The target was 7-carboxy-7-deazaguanine synthase (QueE) from Hyperthermus butylicus.

Target sequence: MSRSARRKTSALNTVLRVVEVFASIQGEGPFTGTYSVFVRLAGCNLRCPFCDTRYAWSLEAGKPLGVEELVEEIARYEPSLVVITGGEPLLQRHPLNSLVEGLESLGLRVQLETNGILPAPARDEQLWRVYHVVSPKDVPVRVPGAKLHPSWVDYARATGRAWFKFLVANEQHVREVAEYVAKLGIPRSRVYIMPLTPEKLDMKELLELHSRIASLAVKWRLNFSPRLHLLVQLP

The starting design was a helical minibinder of 84 residues: SPEDVIREIDETLAKVFELTAKALEAARRGNLEEAARYLREALELMRKAAELARRIGHEELEREIREYIELIERLIEIIREQRE

The site combined loops around target N45 and P144 with a hydrophobic patch that included L59, L91, I117, L118 and P119, along with several charged residues. From the binder's first helix, L13, F17, A21 and L24 supplied nonpolar contacts, while D10 paired with target R142 and R28 with target D124 and E125. The third helix contributed E64, E67, Y68, L71 and R74.

None of these binders was made or tested; all structures and binding effects are computed predictions. Each candidate was built from the best design so far, the incumbent, and compared with it. All changes refer to binder positions.

## Candidate 1: F17W/E60Y

Binder F17 lay against target N45, L46, I117 and G145, whereas binder E60 had no lasting contact. The pair produced a large predicted gain and became the incumbent.

W17 still touched target N45 and I117 and added a hydrogen bond to the N45 backbone. Y60 only grazed target R47, against which binder E67 now also packed. Tryptophan offers both a broad ring and an NH donor, which plausibly suited a spot where nonpolar surface met exposed backbone, although F17W was not tried alone.

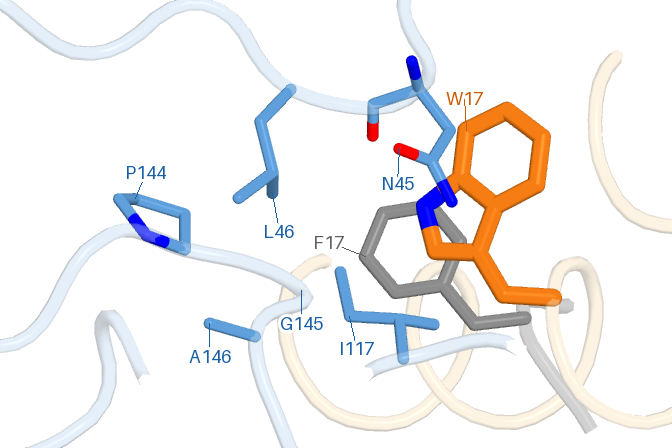
F17W, with the old side chain in gray, the new one in orange and target residues, including N45, L46, I117 and G145, in blue. These views use one predicted model apiece and draw its polar contacts as dashes; some don't hold up in repeat predictions, and the text doesn't count them.

## Candidate 2: Y60E/R74M

Binder Y60 had only brushed target R47. R74 rested on target L59 and formed a salt bridge with target E60, but sat near the like charge of target R17. This candidate scored slightly above the incumbent and replaced it.

M74 lay against target L59 and E60, and the restored binder E60 made no regular contact. Methionine may have traded a salt bridge for relief from repulsion, but either change could have supplied the small gain.

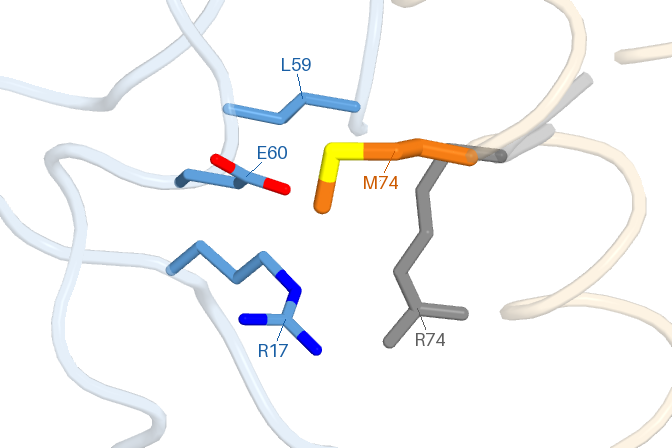
R74M beside target R17, L59 and E60.

## Candidate 3: A21S/M74R

Binder A21 touched target P119, and M74 touched target L59 and E60. The ranking hardly moved, so the incumbent stayed.

Serine kept the P119 contact, suggesting room for a small polar group. R74 recovered both its salt bridge and its uneasy proximity to target R17, effects that may have roughly cancelled.

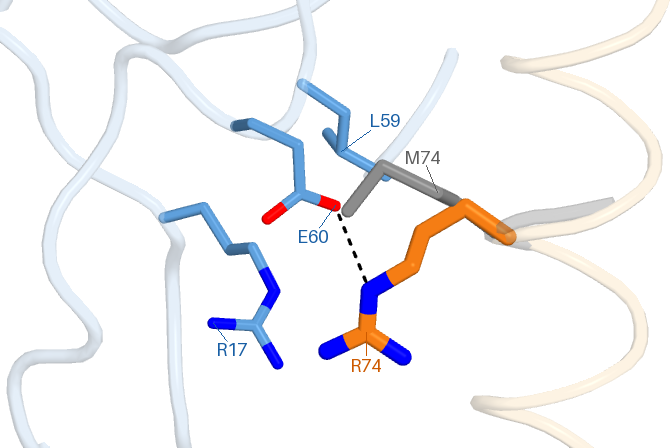
M74R with target R17, L59 and E60.

## Candidate 4: M74R/E81L

Arginine again replaced the methionine on target L59 and E60, this time with a change at binder E81, which had no steady partner. Predicted binding was about the same, and neither change was kept.

R74 paired with target E60, close to target R17. L81 and binder Q82 reached target L12, and Q82 hydrogen-bonded to target N13. Extending the interface in this way brought no evident net benefit.

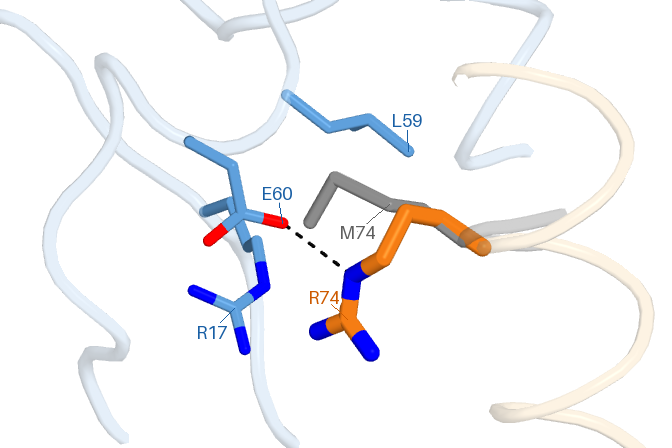
M74R near target R17, L59 and E60.

## Candidate 5: R28Y/E64W

Binder R28 formed salt bridges with target D124 and E125, while E64 lay against target R47. The two aromatics were predicted to destabilize the complex and were dropped.

Y28 touched target H94, N97 and E125, and W64 still met R47, but the salt bridges from position 28 were gone. Binder E25 now sat near the like-charged target E125, and binder L13 lost target P144. Aromatic packing probably could not replace matched charges, though the two changes cannot be judged separately.

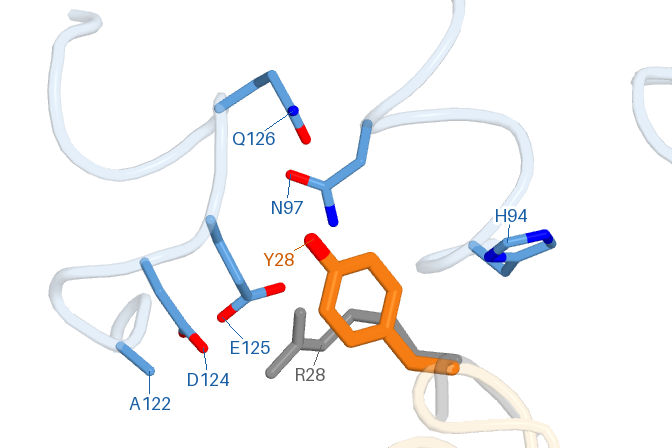
R28Y among target H94, N97, D124 and E125.

## Candidate 6: M74R/L75F

Binder M74 and L75 both touched target L59, with M74 also reaching target E60. The candidate ranked level with the incumbent, which was retained.

F75 lay against target L91 instead, and R74 resumed its place between attracting and repelling charges. The ring seemed to exchange one hydrophobic contact for another.

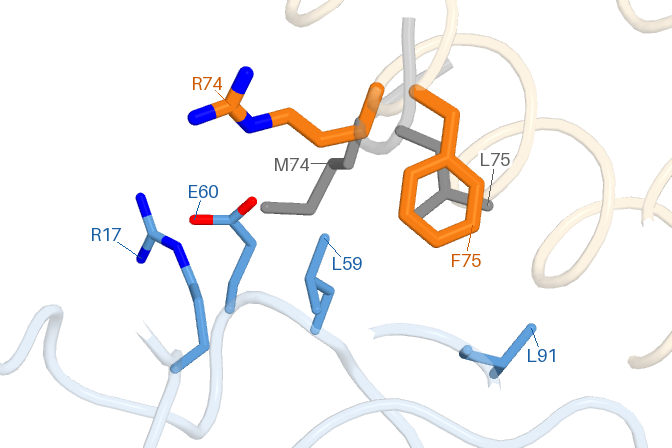
M74R and L75F with target R17, L59, E60 and L91.

## Candidate 7: A27L/M74R

Binder A27 had no persistent contact, and M74 sat on target L59 and E60. A slight predicted gain made this the new incumbent.

L27 did not engage the target either. R74 regained its salt bridge near target R17, and binder Q82 touched target L12. Since earlier candidates with M74R had been neutral, leucine may have helped indirectly, but the contacts do not show how.

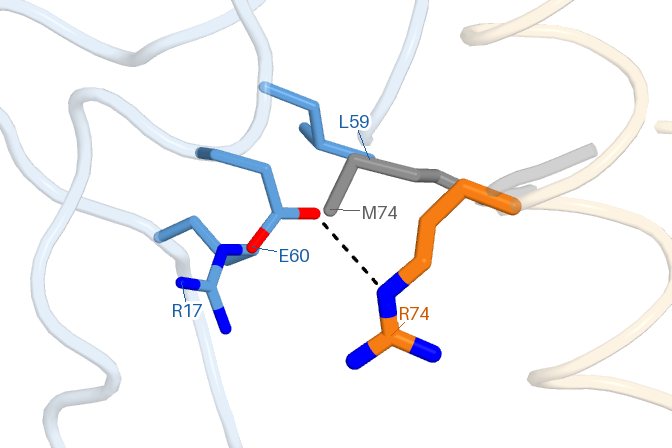
M74R next to target R17, L59 and E60.

## Candidate 8: T20L/L27A

Binder T20 made a glancing contact with target L91, while L27 had no steady one. This version ranked slightly worse and was set aside.

L20 settled against target L118, and A27 skimmed target H94. The contacts do not explain the loss, which could reflect the bulk added at position 20 or the leucine removed at 27.

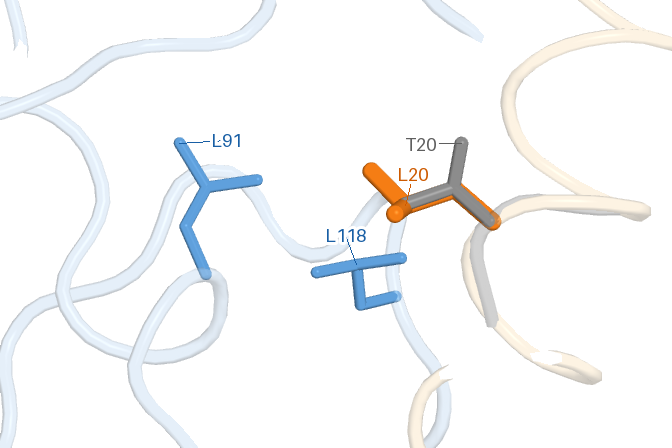
T20L beside target L91 and L118.

## Candidate 9: L27A/E60D

Neither L27 nor E60 of the binder held a regular contact with the target. The candidate scored about even, leaving the incumbent in place.

A27 and D60 were likewise uninvolved, although binder L24 lost its contact with target L118. In this pairing, giving up L27 had little apparent cost.

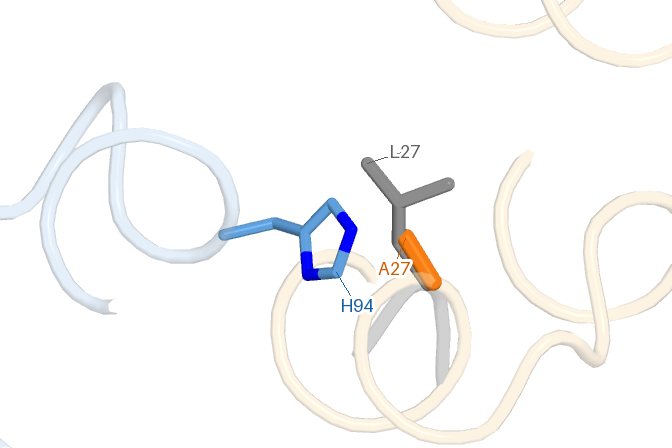
L27A near target H94.

## Candidate 10: L27A/E64L

Binder L27 had no steady partner, whereas E64 rested against target R47. The result was a large predicted loss, and the incumbent stood.

The binder could not be placed reliably on the target, so no new contacts could be read. Because L27A had accompanied at most a slight loss before, E64L was the likelier cause, perhaps by removing a polar neighbor of R47.

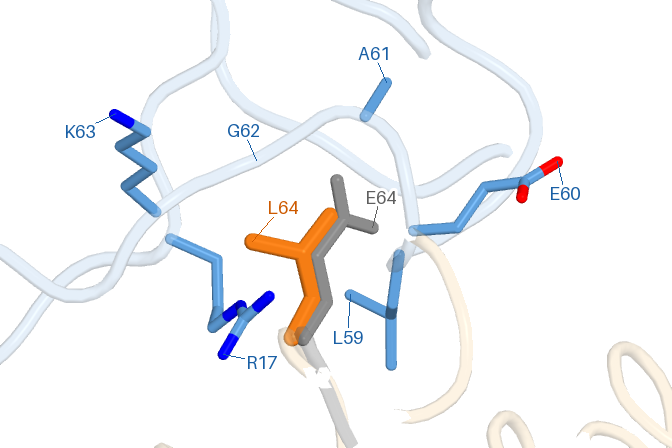
E64L, with the earlier binder superimposed on the new pose, near target R17, L59, E60 and K63.

## Candidate 11: T20V/E25A/L27E/A36E/L39Q

Of these binder residues, only T20 reached the target, lightly touching L91. E25 and L27 in the first helix, and A36 and L39 in the second, had no lasting contacts. The combination was predicted to bind slightly better, and all five changes were carried forward.

V20 grazed target L91 and L118, E27 grazed target H94, and binder Q82 left target L12. Valine is a nonpolar residue of threonine's size, which might suit those leucines, but such faint contacts cannot assign the gain to any one change.

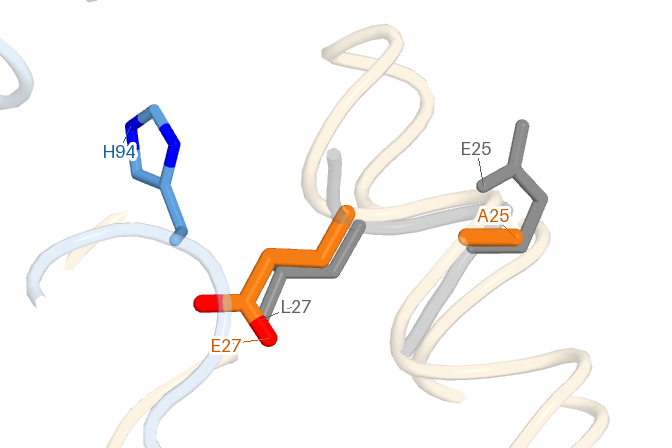
L27E and E25A with target H94.

## Candidate 12: A25E/I78L

Binder A25 had no regular contact, and I78 just reached target L59. There was no appreciable predicted gain or loss, so the incumbent remained.

E25 found no partner, while L78 brushed target R17 and L59. At such a marginal contact, the branching of the side chain probably mattered little.

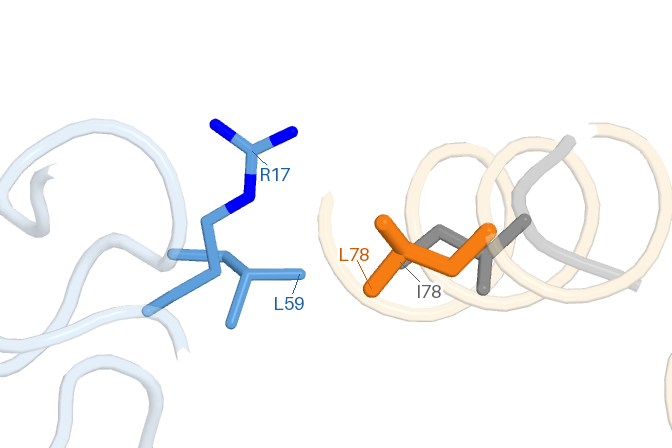
I78L beside target R17 and L59.

## Candidate 13: A25E/E27Q

Binder E27 lightly touched target H94, and A25 had no steady partner. Changing both left the ranking essentially unaltered, and the pair was not adopted.

Neither new residue engaged the target. Elsewhere, binder R29 formed a salt bridge with target D124, and Q82 hydrogen-bonded to target N13. Polar contacts at an interface's rim compete with water, which may explain why they added so little.

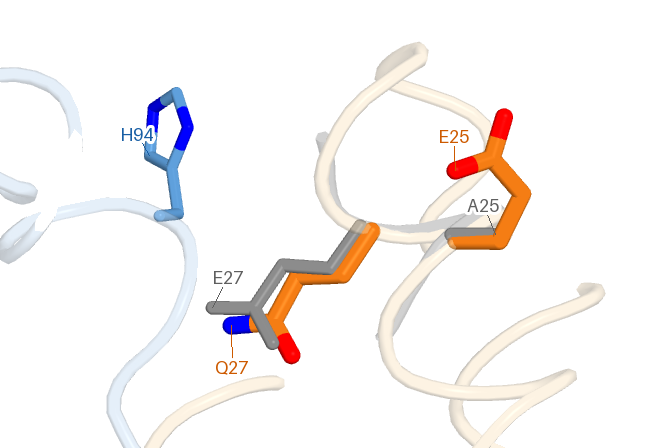
E27Q and A25E with target H94.

## Candidate 14: G30S

Binder G30 sat in a loop without a lasting target contact. Serine scored on a par with glycine, which was kept.

S30 made no steady contact either. Binder E27 settled onto target H94, L13 lost target P144, and R74 was no longer close to target R17. These shifts were presumably minor or offsetting.

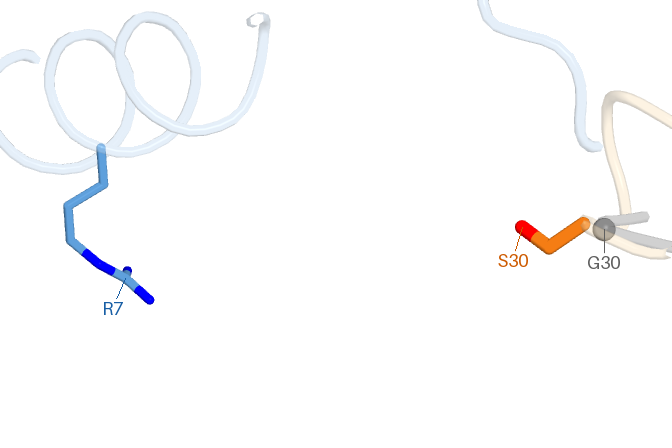
G30S with target R7.

## Candidate 15: Y68W

Binder Y68 lay across target N45, L46 and R47 and hydrogen-bonded to the R47 backbone. Tryptophan was predicted to bind worse, so tyrosine stayed.

W68 touched the same residues but bonded to the backbone of target C44 instead. On the first helix, binder D10 lost its hydrogen bond to target G145, L13 lost P144 and L24 lost L118, although E27 gained H94. The larger ring may have nudged the whole binder out of its earlier fit.

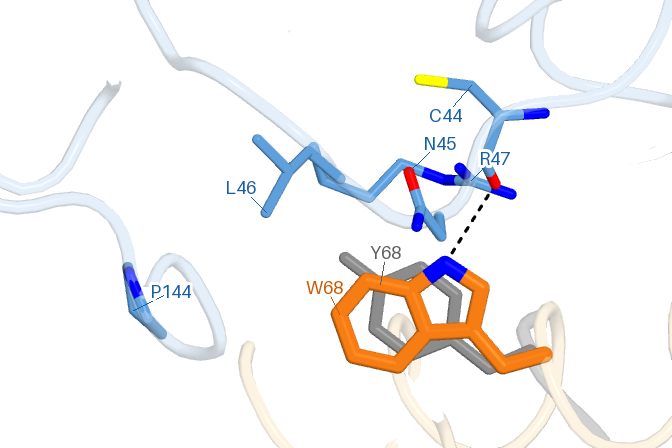
Y68W among target C44, N45, L46, R47 and P144.

## Candidate 16: A25E/E64Q

Binder A25 lacked a regular contact, while E64 leaned on target R47. The candidate ranked about equal to the incumbent and did not replace it.

Q64 preserved the R47 contact. Binder E27 hydrogen-bonded to target N13 and Q82 touched target L12, while D10 lost its salt bridge with target R142 and R74 no longer sat near target R17. Set beside the losses involving leucine and tryptophan, this suggested that polarity mattered more than charge at position 64.

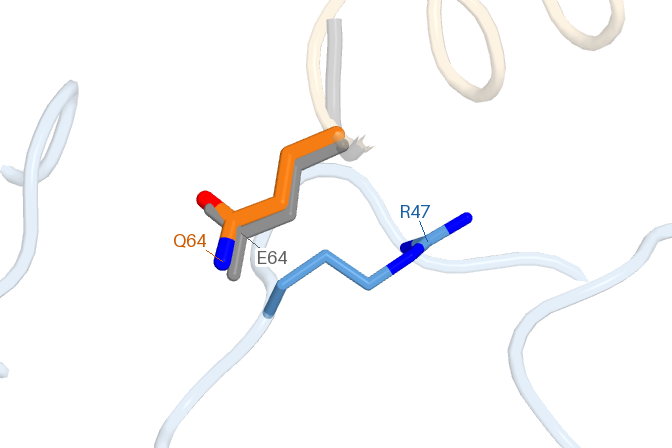
E64Q beside target R47.

## The resulting design

Candidate 11 was the best overall and ranked far better than the start, from which it differed by F17W/T20V/E25A/A27E/A36E/L39Q.

Final sequence: SPEDVIREIDETLAKVWELVAKALAAERRGNLEEAERYQREALELMRKAAELARRIGHEELEREIREYIELIERLIEIIREQRE

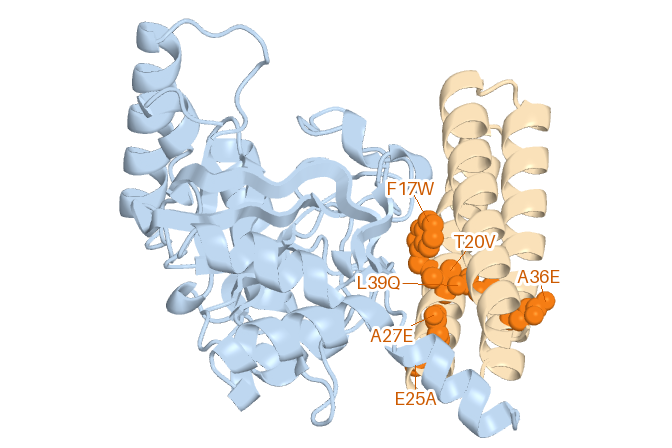
The whole final complex, with the target in pale blue, the binder in pale orange and side chains that differ from the start as orange spheres.

The predictions favored two binder aromatics that both packed against the target's N45 loop and hydrogen-bonded to its backbone: W17, which arrived with the only large gain, and Y68. Around them, nonpolar binder residues covered the hydrophobic surface, with L13 and L61 on target P144, A21 on P119, L24 on L91 and L118, and L71 on L59 and L91.

The favored designs also matched the target's charges, with binder D10 facing R142, R28 facing D124 and E125, and E67 facing R47 alongside a glutamate or glutamine at position 64. Position 74, near both an acidic and a basic target residue, accepted arginine or methionine, and extra peripheral contacts earned little. The predictions argued against enlarging Y68 to tryptophan and, less certainly because those changes came in pairs, against giving up the R28 salt bridges or placing a hydrophobic side chain at position 64.